Mutating an antibody Fv against a BrnT family toxin

The target is a BrnT family toxin from Alphaproteobacteria, possibly a single domain of the protein. Its site is largely helical, with neighbouring loops and strands, and mixes exposed hydrophobic side chains with charges of both signs.

Target sequence: MDFEWDETKRLKNIKKHALDFIDAVVLFSNPHLTGLAKTIDAEERQLATGMIEDVCVNAVFTMRGSTIRIISMRRARDAEKQRYQKIFSS

Starting Fv: VH: QVQLVQSGAEVKKPGSSVKVSCKASGYNIKFSLINWVRQAPGQGLEWMGRIFLYLGVTDYNGKFKGRVTITADKSTSTAYMELSSLRSEDTAVYYCARSRPLPSGLEYWGQGTLVTVSS VL: DIVMTQTPLSLPVTPGEPASISCRSSKSLVLSDGYTLLYWYLQKPGQSPQLLIYQVSNRFSGVPDRFSGSGSGTDFTLKISRVEAEDVGVYYCAQIDDVELTFGGGTKVEIK

Predicted complex (target, then binder):
Amino acid sequence: MDFEWDETKRLKNIKKHALDFIDAVVLFSNPHLTGLAKTIDAEERQLATGMIEDVCVNAVFTMRGSTIRIISMRRARDAEKQRYQKIFSS
Amino acid sequence: QVQLVQSGAEVKKPGSSVKVSCKASGYNIKFSLINWVRQAPGQGLEWMGRIFLYLGVTDYNGKFKGRVTITADKSTSTAYMELSSLRSEDTAVYYCARSRPLPSGLEYWGQGTLVTVSS
Amino acid sequence: DIVMTQTPLSLPVTPGEPASISCRSSKSLVLSDGYTLLYWYLQKPGQSPQLLIYQVSNRFSGVPDRFSGSGSGTDFTLKISRVEAEDVGVYYCAQIDDVELTFGGGTKVEIK
């Protein structure tokens, strides 16, 4: 499973959210939910909700062939976390 | 638990290069970030850079850009730090240290590798 | 570049007494989401450094509860409620800005 991103956006995401795009591999290696977000410039964006360590995280991504392109990452809101927990109950 | 074992001490001449290894073992090691930190005699700690073992992504302290190269061998969970164009000021103990995904700090440290640069 | 300034440089203590170490950053360490990436390390004589405190106030696994961290913005403090002989060594604060880690200059705690 391969990943890519814009380096400027990676650094911006770290400053804003204390979440590094390199950690997306952990999210996608654990049980996670996916859904459609929106299409921008003919490119479908998707949302992933999963775990990095003990933190529930949302990632916005798109597929470039078999490569996952990370666009943004943030900690999940309460409703998103609850939806994740209902599906992957403790 | 997590263990980091470094290669042995080195004595080098000015202008040469040194390559220090750091083998990681233990629980959940594949998602480790291996950081390199040095300490000159009687001085404080200085971060040099890091590598994410799983992806091979590196980040460097700008002070060392151009002289330091950090690499990894995923199959052996081993990171390497190579410092080129050595000077006497590079005499230091070089540590590797592991951090986890999410900002965890440098949770586990290797034993250190003394590199002495003398003519 | 962020500068981390520690005071005092040397802190002689008597066992059983409290100790307090200050760390000041040249700019606020608070991120947009309210997180603060400020850490404390101890290097005992002849040993590698060890993590004590992560994200201002959280003790790392195995760290005794006599160690506590506090602070916000630019000013941070490590306290040892009752110093023990094993607590001697050099204490370093550190911060992460983007991906770069910066250490303070260190505070040497020693028995007087």

Numbering is sequential along each chain, with no antibody scheme applied. All structures and binding effects here come from calculation, not experiment. Each trial is built on and compared with the incumbent, the best design so far.

At the start, heavy-chain CDR-H1 and CDR-H2 cover the target's Trp5, Ile22, Val25 and Val26, CDR-H3 reaches its Asp23, Ile52, Glu53 and Val55, and the light chain meets the stretch from Lys15 to Ala18, along with Arg75.

The first trial is heavy-chain R50A+F52G+V57I, and predicted affinity decreases. Arg50 had formed a salt bridge with the target's Asp20, Phe52 had covered Ile22 and Val25, and Val57 had touched Trp5 and Ile22. None of the replacements keeps a steady contact, and the Fv docks differently. Stripping away two large side chains probably removes much of what positions CDR-H2.

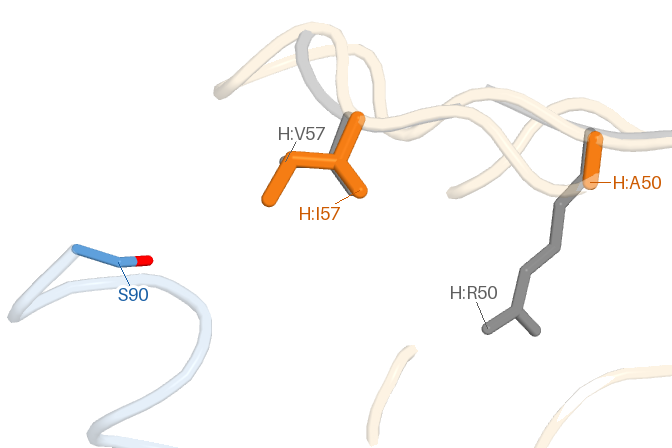
Heavy-chain V57I and R50A near target Ser90, with the old binder laid onto the new pose; old side chains are gray, new ones orange and target residues blue. In every panel, a dashed line is a polar contact in that particular model; the discussion ignores those that don't recur across predictions.

With heavy-chain F52Y+P101K, the Fv is far less likely to bind, by the model. No reliable pose emerges, so we can only reason from the old contacts. Tyrosine would bring a hydroxyl toward the target's nonpolar Ile22 and Val25, while lysine replaces a rigid CDR-H3 ring that lay against Asp23 and Val26.

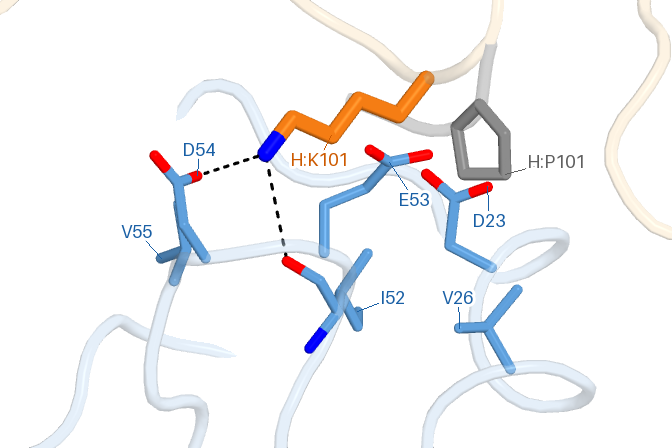
Heavy-chain P101K with target Asp23, Val26 and Ile52 through Val55.

Heavy-chain R100I with light-chain D98V is expected to be a weaker binder. Two salt bridges go, from Arg100 to the target's Glu53 and from Asp98 to its Lys15. Ile100 only grazes Glu53, although Val98 finds Leu11, Ile14 and Lys15. Heavy-chain Leu102 also loses its backbone hydrogen bond to Asp23. The added hydrophobic contact apparently cannot cover these losses.

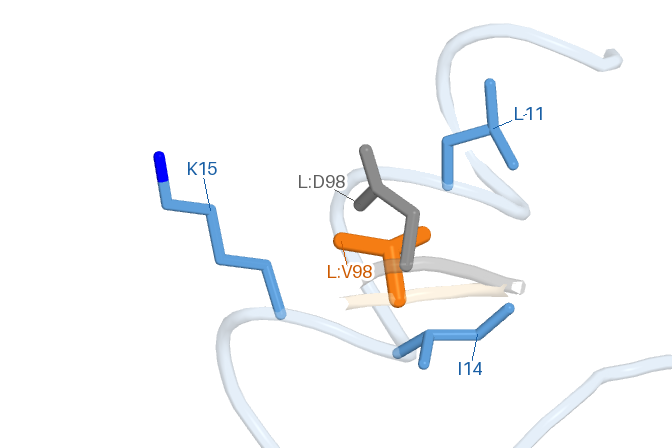
Light-chain D98V with target Leu11, Ile14 and Lys15.

Heavy-chain F31I+L55R with light-chain S32K brings a large decrease in predicted affinity. The model cannot place this Fv with confidence. Phe31 had rested on the target's Val25 and Val26, Leu55 on Ile22, and Ser32 on Lys16. Arginine against a hydrophobic patch and lysine beside another lysine are both plausible liabilities.

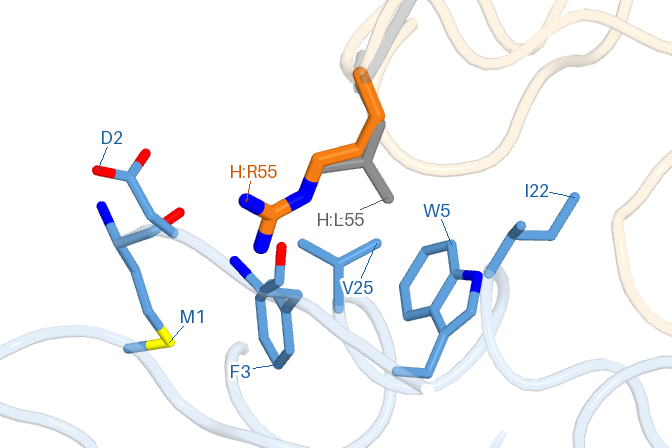
Heavy-chain L55R, laid onto the earlier pose, with target residues including Trp5, Ile22 and Val25.

Next come heavy-chain F31Y+P101R and light-chain D33K, and predicted affinity decreases. Tyr31 still covers the target's Val25 and Val26, and Arg101 keeps the proline's contacts while adding a salt bridge to Glu53. Lys33 retains the backbone hydrogen bond with Lys16 but loses the aspartate's bond to His17. Positive charge beside Lys16, or a looser CDR-H3, may outweigh the new ion pair.

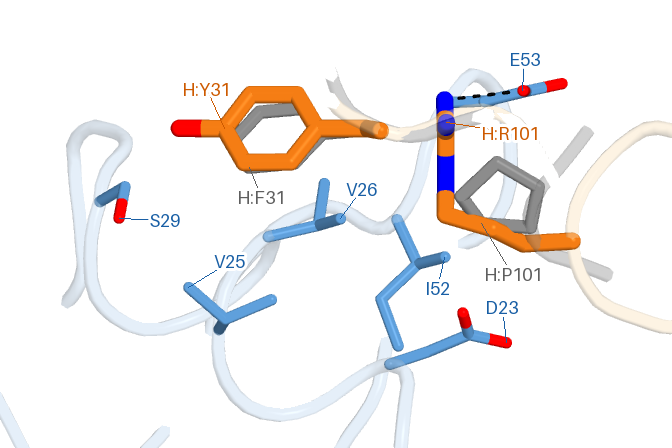
Heavy-chain P101R and F31Y with target residues including Asp23, Val25, Val26 and Glu53.

Heavy-chain Y54I+L102M with light-chain D98S is expected to be a stronger binder. Ile54 takes over the tyrosine's contact with the target's Val25, which heavy-chain Leu55 now reaches too. Met102 keeps the leucine's contacts, including the backbone bond to Asp23, and extends to Leu19. Ser98 stays against Lys15 without a salt bridge. Better hydrophobic fit may explain the gain, though no mutation is isolated. All three enter the incumbent.

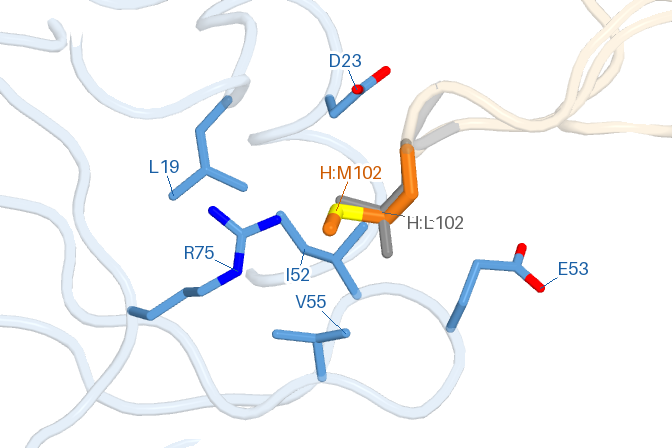
Heavy-chain L102M with target Leu19, Asp23, Ile52, Glu53, Val55 and Arg75.

After heavy-chain F52H+D59N, the design is much less likely to bind, by the model, and its pose is uncertain. Histidine is a smaller, more polar cover for the target's Ile22 and Val25. Asparagine would relieve Asp59's proximity to the acidic Glu7 and Asp20, but it cannot form the salt bridge with Arg10. Either change could be costly.

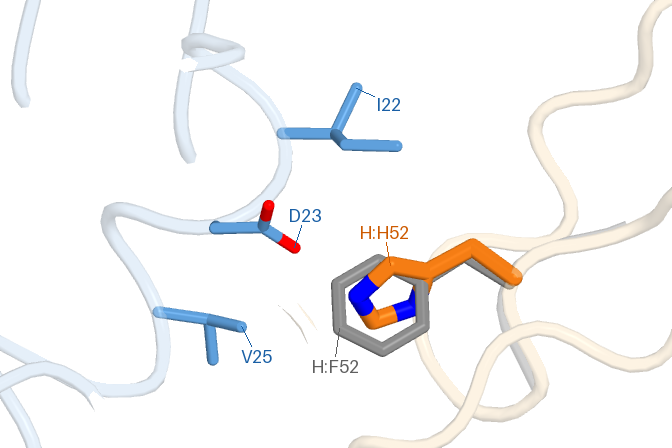
Heavy-chain F52H with target Ile22, Asp23 and Val25.

Predicted affinity decreases sharply with heavy-chain M102D and light-chain D97Y. Again there is no trustworthy complex to inspect. Met102 had nestled among the target's Leu19, Ile52 and Val55, beside Asp23 and Glu53, so a carboxylate would face both burial and like charges. Tyr97 also gives up the aspartate's salt bridge to Lys15.

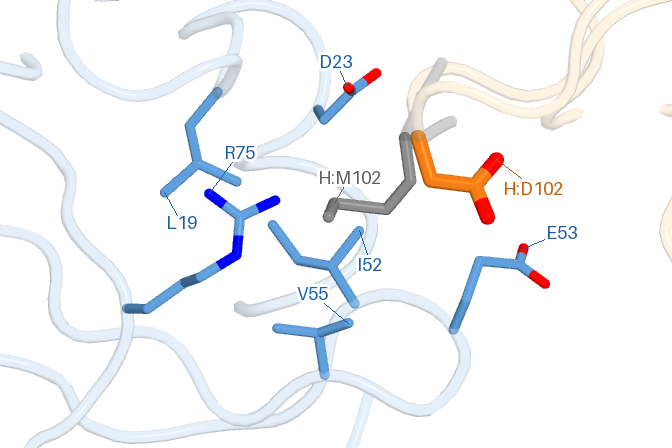
Heavy-chain M102D, laid onto the earlier pose, with target Leu19, Asp23, Ile52, Glu53, Val55 and Arg75.

Heavy-chain V57Y+D59I with light-chain D97S is expected to be a much weaker binder. Tyr57 keeps the target's Ile22 and hydrogen-bonds to Arg10, but leaves Trp5. Ile59 and Ser97 forfeit the salt bridges to Arg10 and Lys15. The heavy chain also loses the Arg50 bridge to Asp20 and the Met102 backbone bond to Asp23, so the damage seems to spread through the polar network.

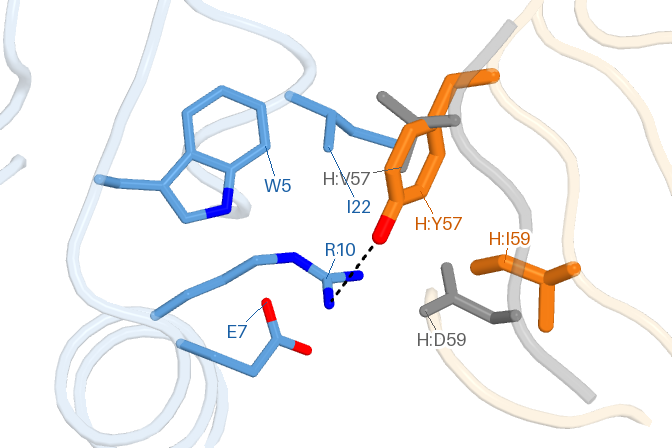
Heavy-chain V57Y and D59I with target Trp5, Glu7, Arg10 and Ile22.

For heavy-chain L55I+V57W, predicted affinity decreases. Ile55 holds the target's Val25 but lets go of Ile22, while Trp57 adds Arg10 to the valine's contacts with Trp5 and Ile22. Heavy-chain Arg50 and Asp59 both lose their salt bridges without being mutated. The bulky indole may be crowding these neighbouring charge pairs.

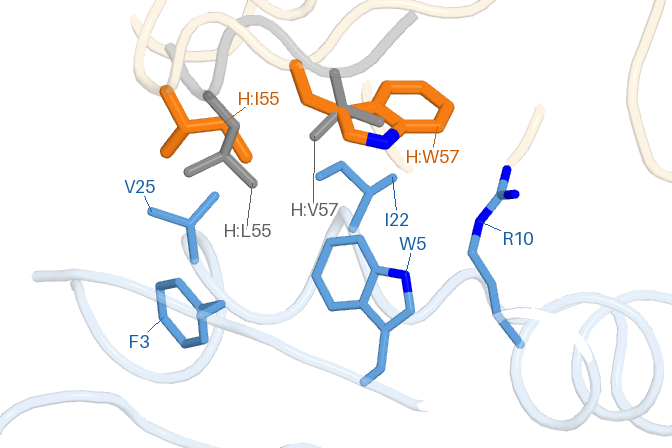
Heavy-chain V57W and L55I with target Phe3, Trp5, Arg10, Ile22 and Val25.

The model finds heavy-chain D59S with light-chain L31Y less likely to bind. Tyr31 adds the target's Ile14 to the leucine's contacts with Lys15 and Ala18, but Ser59 scarcely reaches Arg10. Once more the heavy-chain Arg50 bridge to Asp20 disappears along with Asp59's, suggesting that the two pairs support each other.

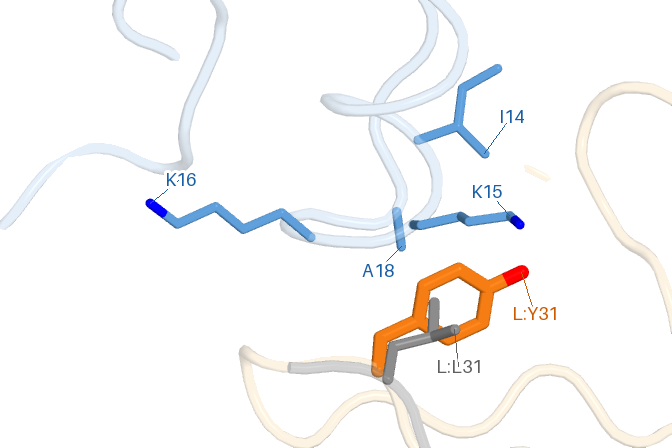
Light-chain L31Y with target Ile14, Lys15, Lys16 and Ala18.

Heavy-chain F31I+P101A with light-chain S98N gives a design expected to bind more weakly. Ile31 keeps the target's Val26 but trades Val25 for Glu53, Ala101 shifts from Asp23 and Val26 to Ile22, and Asn98 adds Leu11 to its Lys15 contact. Heavy-chain Met102 loses its backbone bond to Asp23, which would fit a role for the adjacent proline in shaping CDR-H3.

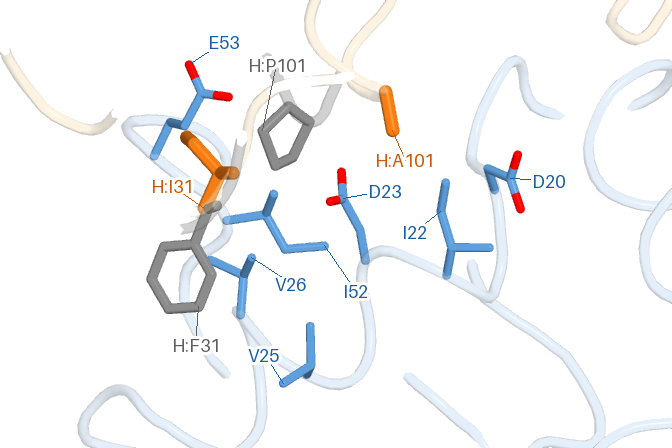
Heavy-chain P101A and F31I with target residues including Ile22, Asp23, Val25, Val26 and Glu53.

With light-chain S32D+S98G, predicted affinity increases. Asp32 lies against the target's Lys16 as the serine did, while Gly98 pulls back from Lys15 and merely brushes it and Ile14. The contacts alone do not explain the gain. An acid near two lysines may help even without a salt bridge, and glycine may let CDR-L3 relax. Both mutations are carried forward.

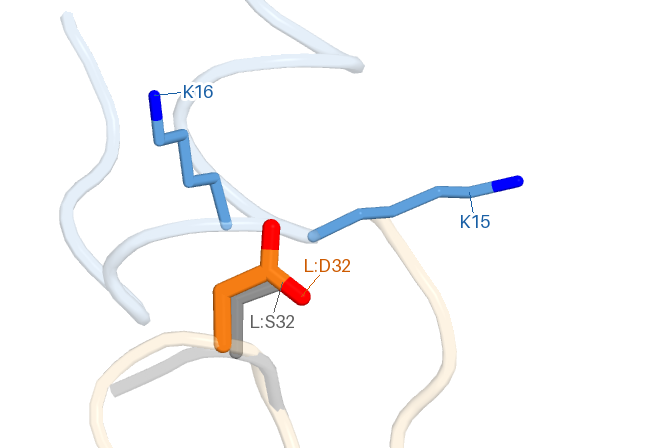
Light-chain S32D with target Lys15 and Lys16.

Heavy-chain M102L+P103L makes the Fv more likely to bind, by the model. The restored Leu102 gives up the target's Leu19 but keeps Ile52, Glu53, Val55 and the backbone bond to Asp23. Leu103 settles onto Ala18, which the proline had hardly reached, as light-chain Leu37 withdraws from it. Covering that small nonpolar surface from CDR-H3 plausibly helps. This becomes the incumbent.

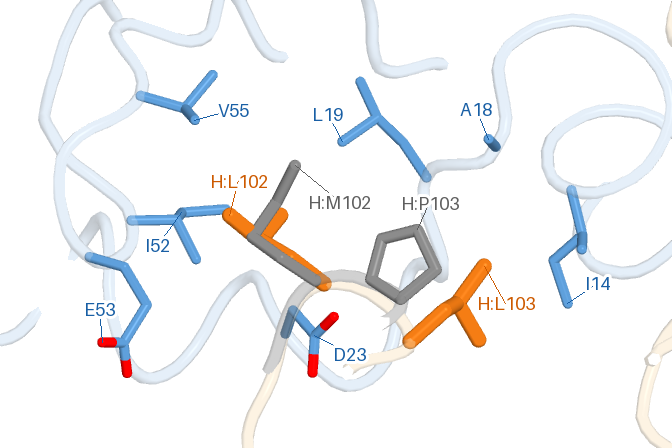
Heavy-chain M102L and P103L with target residues including Ala18, Asp23, Ile52, Glu53 and Val55.

Light-chain Y35D+D97M+V99S decreases predicted affinity. Asp35 stays by the target's Ala18 and turns the tyrosine's hydrogen bond with Arg75 into a salt bridge, but lacks the ring that lay along the arginine. Met97 touches Lys15 without pairing with its charge, and Ser99 largely loses the valine's contact with Leu11. The new bridge seems a poor exchange for all this.

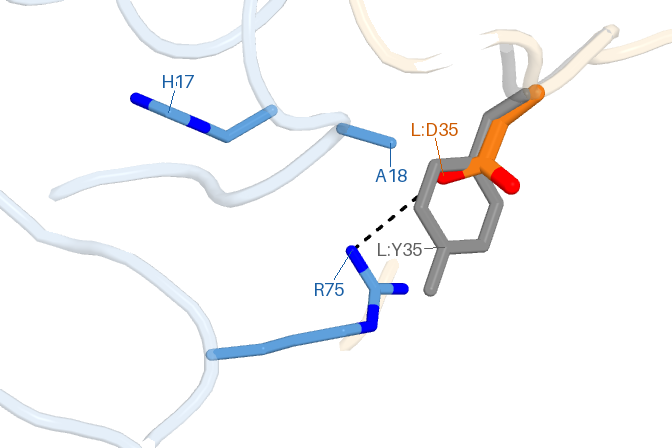
Light-chain Y35D with target His17, Ala18 and Arg75.

Heavy-chain V57I with light-chain D97Y leaves predicted affinity about the same, and the incumbent stays. Ile57 keeps the target's Trp5 and Ile22, and Tyr97 lies along Lys15 in place of the salt bridge. Unless their effects cancel, both are tolerated. That points toward R50A+F52G and M102D as the causes of the earlier setbacks involving these mutations, although the backgrounds differ.

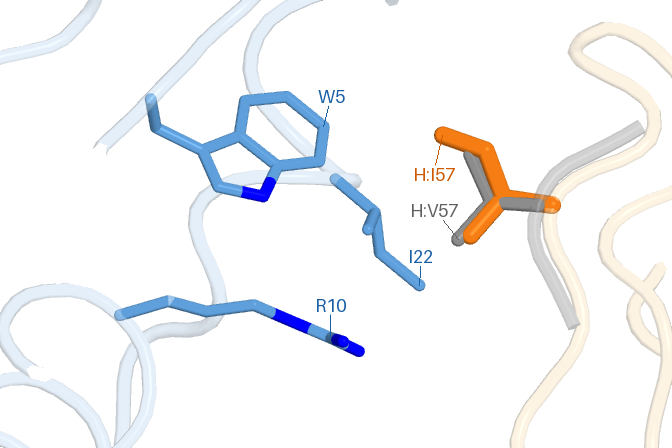
Heavy-chain V57I with target Trp5, Arg10 and Ile22.

Light-chain Y35W+L37Y is expected to be a weaker binder. Tyr37 makes fuller contact with the target's Ala18 than the leucine did, but Trp35 has no stable partner, losing Ala18 and the hydrogen bond to Arg75. Light-chain Asp33 also loses its bond to His17. Two larger side chains may be more than this corner can hold.

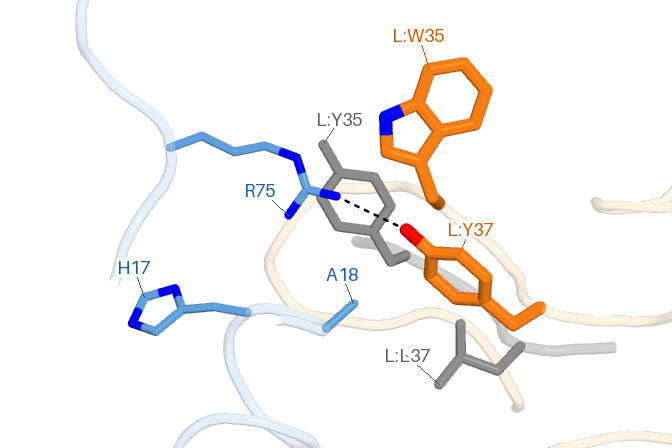
Light-chain Y35W and L37Y with target His17, Ala18 and Arg75.

The best design overall is therefore the one reached with heavy-chain M102L+P103L. It differs from the start by heavy-chain Y54I+P103L and light-chain S32D+D98G. It is expected to be a much stronger binder than the starting Fv, and its interface is modelled with confidence.

Final Fv: VH: QVQLVQSGAEVKKPGSSVKVSCKASGYNIKFSLINWVRQAPGQGLEWMGRIFLILGVTDYNGKFKGRVTITADKSTSTAYMELSSLRSEDTAVYYCARSRPLLSGLEYWGQGTLVTVSS VL: DIVMTQTPLSLPVTPGEPASISCRSSKSLVLDDGYTLLYWYLQKPGQSPQLLIYQVSNRFSGVPDRFSGSGSGTDFTLKISRVEAEDVGVYYCAQIDGVELTFGGGTKVEIK

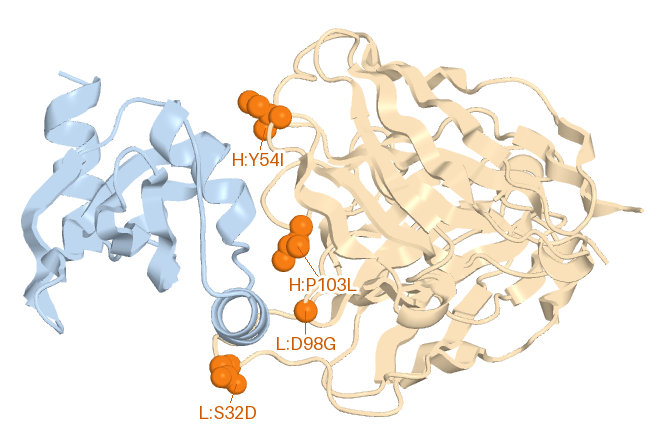
The final complex, with the target pale blue, the binder pale orange and side chains that differ from the start as orange spheres.

The predictions favor nonpolar cover for the target's Trp5, Ile22, Val25 and Val26, supplied by heavy-chain Phe31, Phe52, Ile54, Leu55 and a modest valine or isoleucine at 57. In CDR-H3 they favor Pro101, leucine or methionine at 102 against Ile52 and Val55 with its backbone bonded to Asp23, and Leu103 on Ala18. Around these they favor salt bridges from heavy-chain Arg50, Asp59 and Arg100 to the target's Asp20, Arg10 and Glu53.

On the light chain, the model prefers aspartates at 32 and 33 by the target's Lys16 and His17, Tyr35 against Arg75, a very small residue at 98 and Val99 on Leu11. The salt bridges to Lys15 appear more negotiable.

Since mutations always came in groups, these assignments are inferences. With that caution, the predictions argue against charge at heavy-chain 55 or 102, smaller or more polar residues at 52, large aromatics at 57, and lysines in CDR-L1 facing the target's own. New contacts tend to disappoint when they cost the established salt bridges of CDR-H2 or the backbone bond to Asp23.